# How a nanobody meets a bacterial DUF4325 domain

## The target and its site

The target is a DUF4325 domain-containing protein from bacteria, and the stretch used here may be just one domain of it. The binder is a nanobody, a single antibody domain that touches its target mainly through three loops, CDR1, CDR2 and CDR3. Every structure and every outcome below comes from a structure prediction model; none was measured in a laboratory.

Target sequence: MSYTIDLELYRTKGAKIFTGRDRGREVRIACKIDSVAEQYDKIDIIIPSDLFSINPSFFEELFINVVKKYKEDKFYEKFNFMNKGEYPYEKPLKEAIKRILRENTALD

Starting nanobody: QVQLVETGGGLVQPGGSLRLSCTASGFSSSFVFMTWYRQAPGKQRELVAVINTRDGSANYTDSVRGRFTISRDNTKNMVYLQMNSLKPEDTAVYYCNVPPVDSWGQGTQVTVSS

Modelled complex:
């Protein structure tokens, strides 16, 4: 069973970038990604077609809880990225995951 | 103690219009996004429309774009969904949600019948 999160729904009209920790947090809460990830085996993330940039800080805040919970391998098994355009989102996504896991390595 | 109350649903013919309202009470904090969802019988609840309260940007799923308009009263925690050119596939219970609220109201039934 899959669930779709379309980032276009959370974009300011005319914006060609996703950036900012505050915006990443706001989108995380609004799209309910943390609870949806518990309910569905697969989550399809749609990357809009006309983006110039997605900042690692945006991805970091969007995915912080699911990356901490599932770790890198399970995260990629669970989240499928559907790029409608040509922006190479993979690099800022990998950077965000590295940042989350580095910060999450402190002993509990 | 957040309460979400949806109203304005009903029975309408294809091509008709309805205006849904949502009252959110029990909060003291501002919301960044306000949303409408819908759930048809036997289907999963799906997002329909989102409004960003800080800049007024409104976005819609493809199935309703051009037909539905989400809006908000900036002075109150109220959100609206104007639904025009209704189709039978729009039949569902409609729910509002104002993140970070995790609970749901009873919803309001919209039935579009030829």
């Amino acid at each position: 069973m899959s669930y779709t999160i379309d980032l276009e729904l959370y974009r300011t009209k005319g914006a060609k970038i996703f950036t900012g920790r505050d915006r990443g947090r706001e989108v995380r809460i609004a799209c309910k990604i943390d609870s949806v990830a518990e309910q569905y085996d697969k989550i399809d993330i749609i990357i809009p077609s006309d983006l110039f940039s997605i900042n690692p800080s945006f991805f970091e805040e969007l995915f912080i809880n699911v990356v901490k919970k599932y770790k890198e391998d399970k995260f990629y098994e669970k989240f499928n990225f559907m790029n409608k355009g040509e922006y190479p989102y993979e690099k800022p996504l990998k950077e965000a995951i590295k940042r989350i896991l580095r910060e999450n390595t402190a002993l509990d | 103690q957040v309460q979400l109350v949806e109203t304005g649903g009903g029975l309408v013919q294809p091509g008709g219009s309805l205006r849904l309202s949502c009252t959110a009470s029990g909060f003291s904090s501002s919301f960044v996004f306000m949303t409408w969802y819908r759930q048809a019988p036997g289907k999963q609840r799906e997002l329909v429309a989102v409004i960003n309260t800080r800049d007024g940007s409104a976005n819609y799923t493809d199935s309703v774009r051009g037909r539905f308009t989400i809006s908000r009263d900036n002075t109150k925690n109220m959100v609206y969904l104007q639904m025009n050119s209704l189709k039978p596939e729009d039949t569902a219970v409609y729910y509002c949600n104002v993140p970070p609220v995790d609970s749901w109201g009873q919803g309001t039934q919209v039935t579009v019948s030829s």

Residues are numbered sequentially along each chain. The site is mostly helical. One helical stretch offers the target's E8, L9 and Y10, and another runs from R23 to C31, with E26, V27, I29 and A30 facing the binder. Between them lies a loop, R11 to K13, and K32 sits just past the second stretch. The surface is therefore greasy in the middle, with charges around it.

Each step starts from the best design so far, and its changes are kept only if the new design is predicted to be better.

## CDR2 at the R11 to K13 loop

Can CDR2 take longer side chains, with S57Q and N59K together?

Prediction: the pair is expected to reduce affinity greatly, so neither change is kept. In the starting design, S57 touches the target's T12 and its side chain hydrogen-bonds to the backbone of K13, while N59 does the same with L9 and R11. The model finds no dependable placement for the new pair. One likely factor is that K59 brings positive charge close to the target's R11.

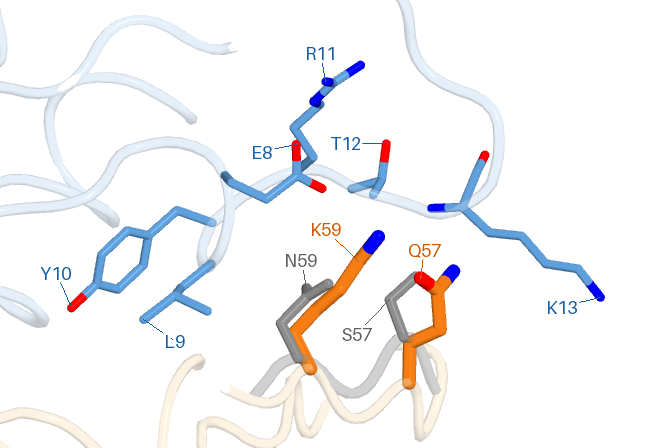
In this close-up of S57Q and N59K, the old side chains are gray, the new ones orange, and target residues including L9, R11, T12 and K13 blue. Each close-up shows one of several predicted models, with close polar atoms joined by dashes; the text goes by what most predictions agree on, which may be fewer bonds.

## CDR1 and CDR3 on the helix

What if F33 in CDR1 and P99 in CDR3 become F33H and P99L?

Prediction: this is expected to reduce affinity sharply, and the best design so far stands. F33 nestles against the target's Y10, E26, V27 and A30, and P99 rests on I29 and A30. With both replaced, the predicted interface is no longer reliable. Histidine is more polar than phenylalanine, which probably suits this greasy patch less, but P99L may share the blame.

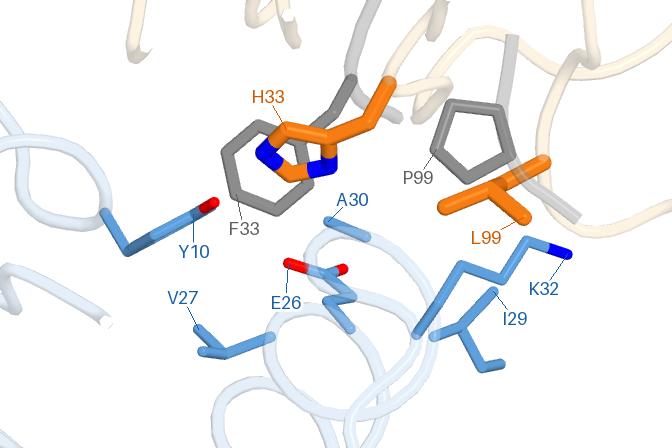
F33H and P99L beside the target's Y10, E26, V27, I29 and A30.

Does F33Q work any better when paired with V101R in CDR3?

Prediction: affinity is again expected to fall a long way, and both changes are dropped. Glutamine gives up the aromatic ring that F33 sets among Y10, E26, V27 and A30. V101 holds the target's K32 through its own backbone, and arginine there may add a like charge near that lysine. The new contacts cannot be read with any confidence.

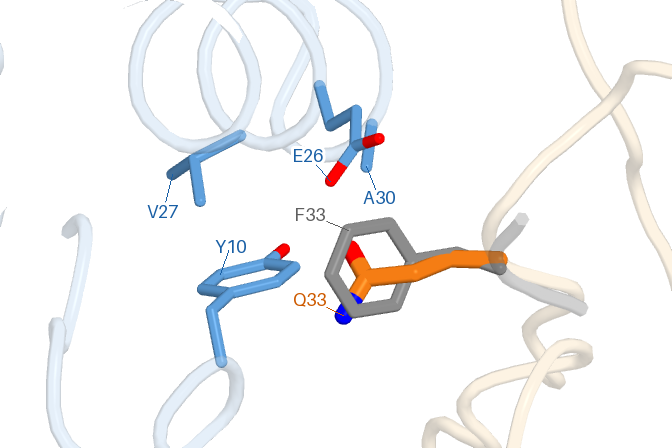
F33Q laid onto the earlier design's pose, near the target's Y10, E26, V27 and A30.

## CDR2, CDR1 and CDR3 in combination

Would aromatic rings help CDR2, as R54H with N59Y?

Prediction: this step is expected to reduce affinity greatly and is not carried forward. R54 forms a salt bridge with the target's E26, although it also sits near the like-charged R23. N59 bonds to the backbone of L9 and R11. Tyrosine is much bulkier than asparagine and may not fit where N59 did, but the pairing leaves the main cause open.

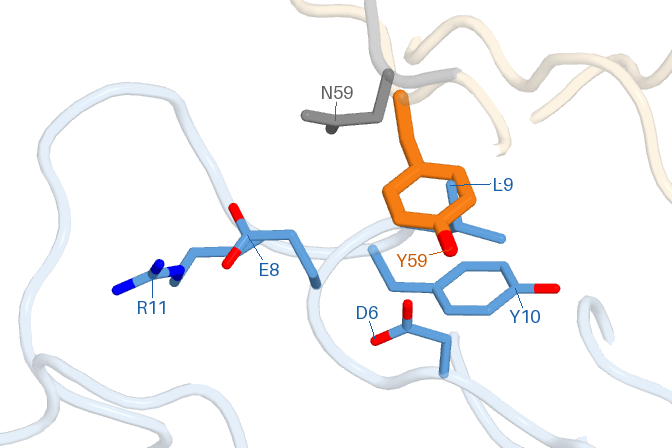
N59Y laid onto the earlier design's pose, near the target's L9, Y10 and R11.

How does a gentler swap, F33Y, fare alongside P99D?

Prediction: a large loss of affinity is expected, and the best design so far is unchanged. F33Y keeps the ring and adds a hydroxyl group. P99D replaces a compact, nonpolar residue on I29 and A30 with an acid, and the target's own acid E26 is close by, so repulsion is a plausible cause. The model offers no trustworthy pose to test that idea.

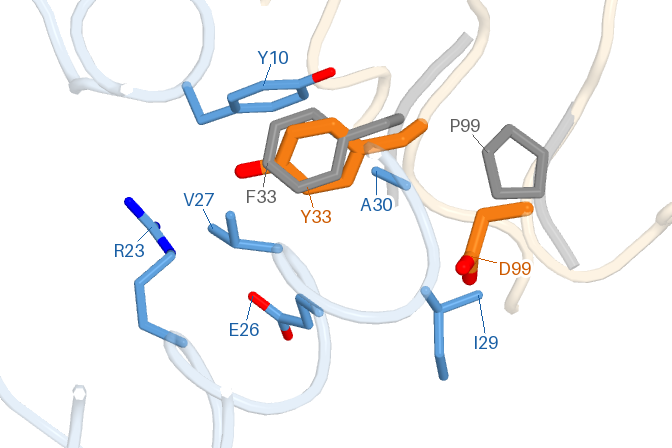
F33Y and P99D laid onto the earlier design's pose, with the target's Y10, E26, V27, I29 and A30.

Can tyrosine serve in two places at once, as D55Y and P99Y?

Prediction: the pair is expected to reduce affinity severely, so both are set aside. D55 in CDR2 hydrogen-bonds to the target's T12, and P99 lies snugly on I29 and A30. Two large rings replace two smaller side chains, and crowding is the simplest guess. Which one does more harm cannot be told.

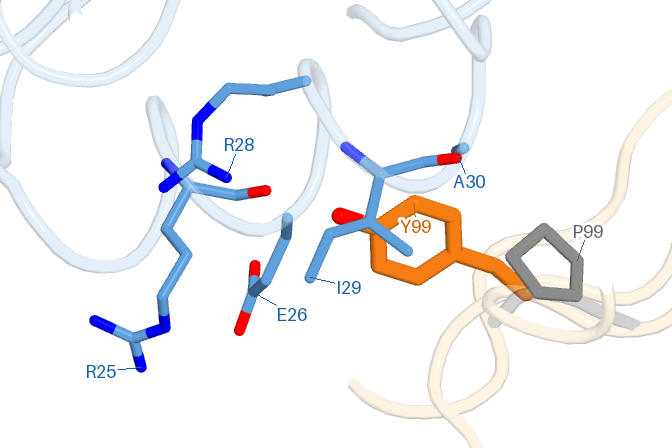
P99Y laid onto the earlier design's pose, near the target's E26, I29 and A30.

What do V50F and S57R do in CDR2?

Prediction: affinity is expected to drop steeply, and the changes are not kept. V50 touches the target's Y10, and S57 contacts T12 and the backbone of K13. Arginine at 57 would put positive charge beside a loop that already carries R11 and K13, which may be part of the problem. No convincing arrangement emerges for either new side chain.

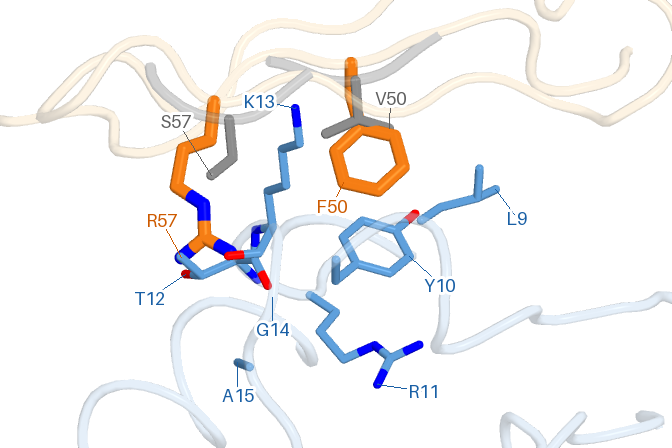
V50F and S57R laid onto the earlier design's pose, near the target's Y10, R11, T12 and K13.

Does P99D do better with N52L in CDR2 as its partner?

Prediction: it is expected to reduce affinity by a wide margin, and the best design so far remains. N52 only brushes the target's R23, so little contact is at stake there. P99D again sets an acid near E26, and like charges could explain the loss, though N52L cannot be cleared from this result.

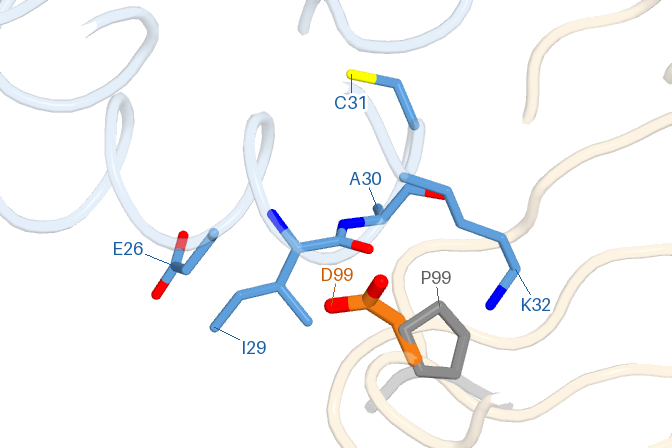
P99D laid onto the earlier design's pose, near the target's E26, I29, A30 and K32.

## CDR3 and its CDR1 neighbors

What if position 99 is polar but uncharged, as in P99N alone?

Prediction: this change is expected to enhance affinity, and it joins the best design so far. P99 had only nonpolar contact with I29 and A30. N99 keeps I29 and adds a side-chain hydrogen bond to the backbone of the target's E26, which is the likely source of the gain. Nearby, F33 also reaches R23, and Y37 in the framework bonds to the backbone of A30.

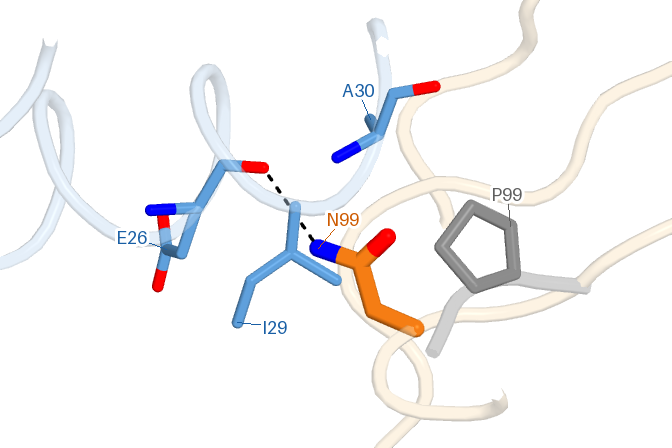
P99N beside the target's E26, I29 and A30.

With N99 in place, can F33L and N97F make the surface greasier?

Prediction: the two together are expected to reduce affinity heavily, and neither is retained. Leucine is nonpolar like phenylalanine but lacks its flat ring, which lies against Y10, R23, E26, V27 and A30. N97F also removes a side chain that hydrogen-bonds to the target's K32. Either loss could matter, and the predicted pose is too uncertain to choose between them.

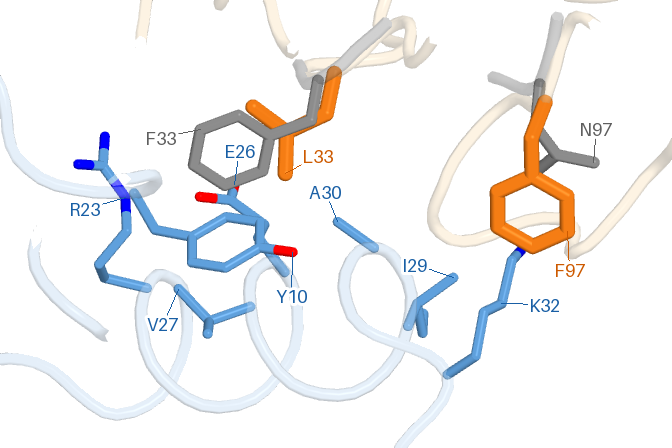
F33L and N97F laid onto the earlier design's pose, near the target's Y10, E26, V27 and K32.

Do F31S in CDR1 and V101Y in CDR3 change much?

Prediction: they are expected to reduce affinity, though less drastically than the steps above that lost ground, and are left out. F31 has no steady contact with the target before or after. Y101 still bonds to K32 through its backbone, and the framework's L47 even gains Y10. The contacts do not explain this decline.

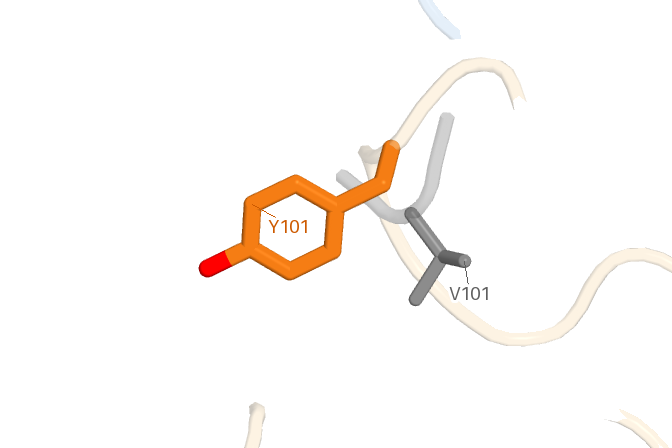
V101Y in CDR3, with no target residue close enough to be drawn.

## CDR2 and CDR1 near R23

Is there room at the middle of CDR2 for N52Y and D55E?

Prediction: affinity is expected to fall greatly, and the best design so far holds. N52 makes only glancing contact with the target's T12 and R23, while D55 hydrogen-bonds to T12. Both new side chains are larger, so a tight fit may be to blame. The model cannot place them securely.

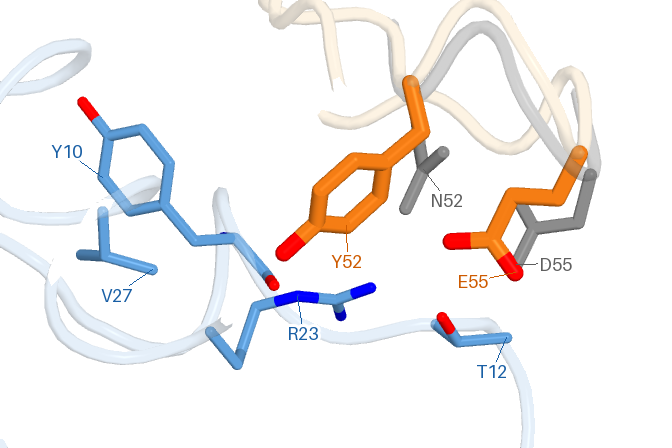
N52Y and D55E laid onto the earlier design's pose, near the target's Y10, T12 and R23.

What about V32Y in CDR1 with N52I in CDR2?

Prediction: this pair is expected to enhance affinity, and both changes are kept. V32 touched only E26, whereas Y32 covers R23 and E26 and hydrogen-bonds to R23. I52 now rests on R11 and T12. The broader contact probably helps, although the two effects cannot be separated. N99 also gains a bond to E26 itself, while F33 lets go of R23.

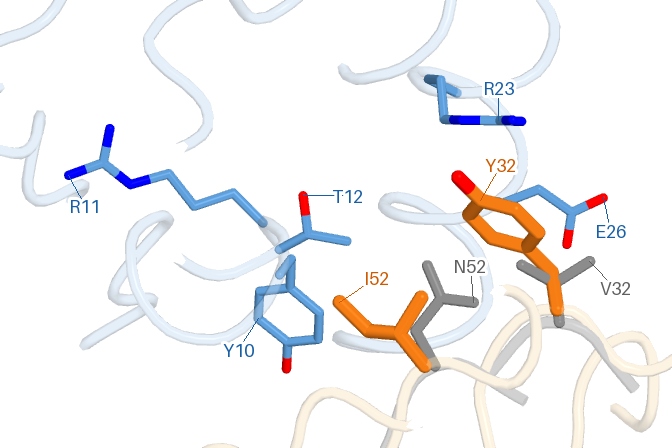
V32Y and N52I beside the target's R11, T12, R23 and E26.

Could a charged residue serve better at that CDR1 position, as Y32R?

Prediction: it is expected to reduce affinity, so Y32 stays. R32 does form a salt bridge with the target's E26, but it also sets a positive charge near R23, and that repulsion may outweigh the gain. Elsewhere, L47 loses L9 and N99 loses its bond to E26.

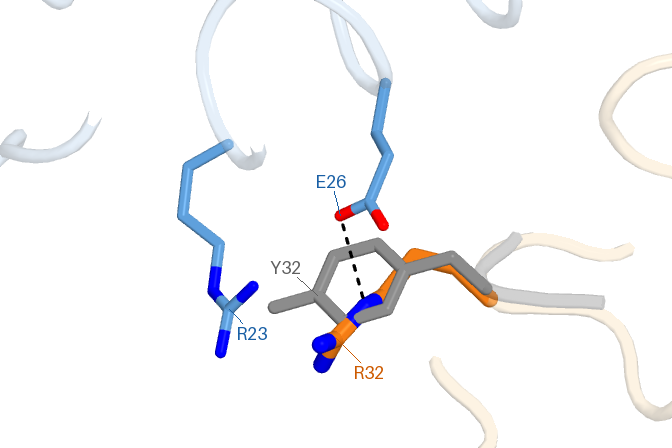
Y32R beside the target's R23 and E26.

## The CDR2 turn and CDR3

What do two acids at the edge do, G56D in CDR2 and D102E in CDR3?

Prediction: together they are expected to enhance affinity, and both enter the best design so far. D56 has no steady contact, as was true of G56. E102 is longer than D102 and just grazes I29 and K32, so its negative charge may sit a little better near that lysine. I52 also picks up Y10. These small shifts only partly account for the gain.

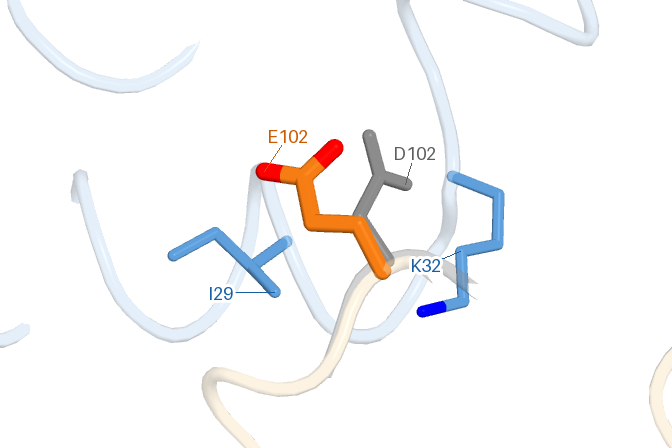
D102E beside the target's I29 and K32.

What follows from D56G and N99P, which restore the starting residues at both positions?

Prediction: the reversal is expected to reduce affinity and is rejected. N99 had been hydrogen-bonding to the backbone of E26 and A30 and to the side of E26. P99 keeps only the contact with I29 and A30, and losing those bonds is a reasonable explanation. L47 and V101 lose contacts too, and D56G may contribute.

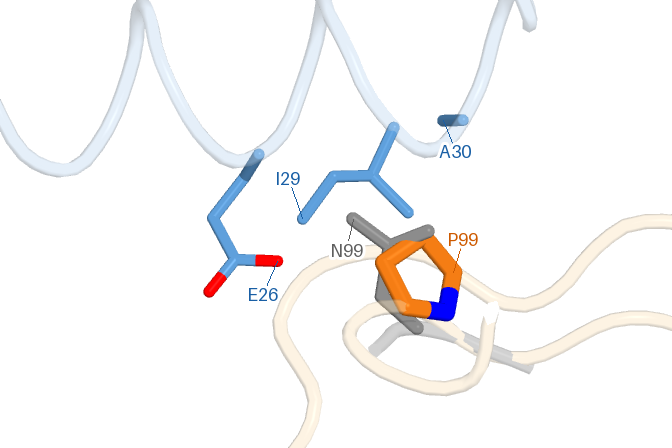
N99P beside the target's E26, I29 and A30.

How do Y32K and I52S behave together?

Prediction: a severe loss of affinity is expected, and the best design so far is untouched. Y32 covers R23 and E26, and I52 lies on Y10, R11 and T12. Lysine brings positive charge toward R23, and serine is too small to replace much of isoleucine's nonpolar contact. Both probably hurt, but no reliable pose shows how much each does.

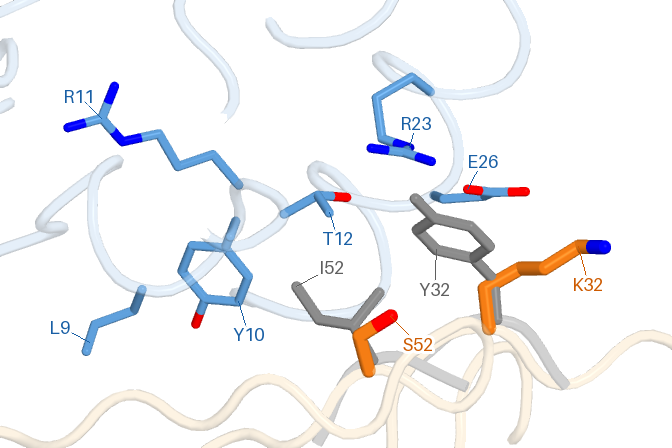
Y32K and I52S near the target's Y10, R11, T12, R23 and E26.

Can a greasy side chain replace the asparagine, as N99L alone?

Prediction: it is expected to reduce affinity greatly, and N99 is retained. L99 still touches E26, I29 and A30, but it cannot make the hydrogen bonds N99 made to E26 and A30, which likely costs the most. V101 also loses its backbone bond to K32.

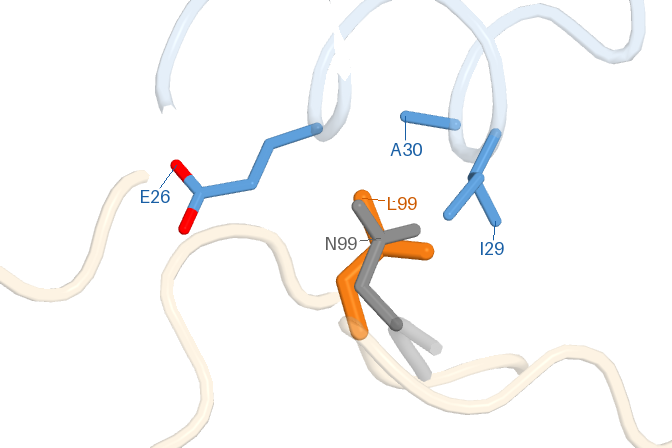
N99L beside the target's E26, I29 and A30.

## CDR1 at the center

What does F33Y do with no other change beside it?

Prediction: this single change is expected to reduce affinity greatly, so F33 remains. F33 sits against Y10, E26, V27 and A30. Tyrosine differs only by a hydroxyl group, so the added size or polarity is probably unwelcome there, although the model gives no firm pose to confirm it.

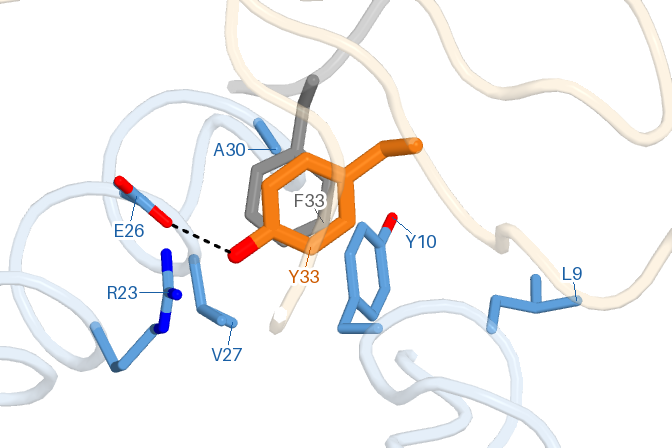
F33Y near the target's Y10, E26, V27 and A30.

## The finished design

The overall best is the design reached with G56D and D102E. It carries V32Y, N52I, G56D, P99N and D102E, and its affinity is expected to be far higher than the starting design's.

Final nanobody: QVQLVETGGGLVQPGGSLRLSCTASGFSSSFYFMTWYRQAPGKQRELVAVIITRDDSANYTDSVRGRFTISRDNTKNMVYLQMNSLKPEDTAVYYCNVNPVESWGQGTQVTVSS

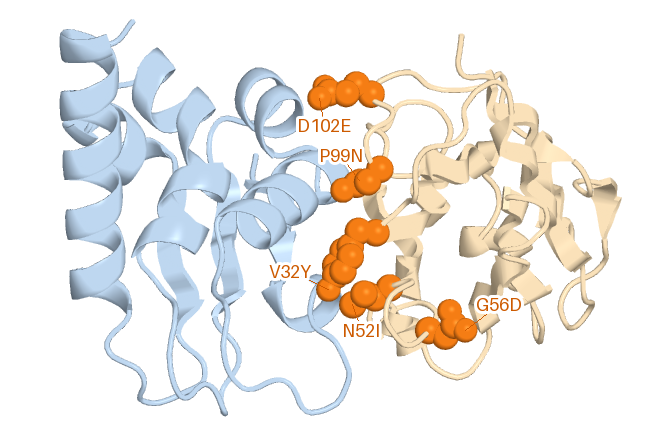
The whole final complex, with the target pale blue, the binder pale orange, and the side chains that differ from the start as orange spheres.

## What this target wants from a binder

The predictions favor a nonpolar aromatic ring at the center. F33 fills that role against the target's Y10, E26, V27 and A30. Tyrosine fails there even alone, while histidine, glutamine and leucine were tried only with partners.

At position 99 they favor a neutral side chain that can hydrogen-bond to E26 and A30. Asparagine beats proline when introduced alone, and leucine is poor when tested alone. Aspartate and tyrosine also did badly, but always in company.

Near R23, the predictions favor Y32, with its broad neutral contact, over arginine; lysine looks poor too, though it came with I52S. At position 52, isoleucine did well alongside Y32, while leucine, tyrosine and serine appeared only in losing pairs.

S57, N59 and N97 hold the rim with hydrogen bonds, and every pair that altered them was predicted to be much worse. Keeping them is the cautious choice. Extra positive charge near R11, K13, R23 or K32 is best avoided, while the acids at 56 and 102 seem welcome as a pair, for reasons the contacts only partly show.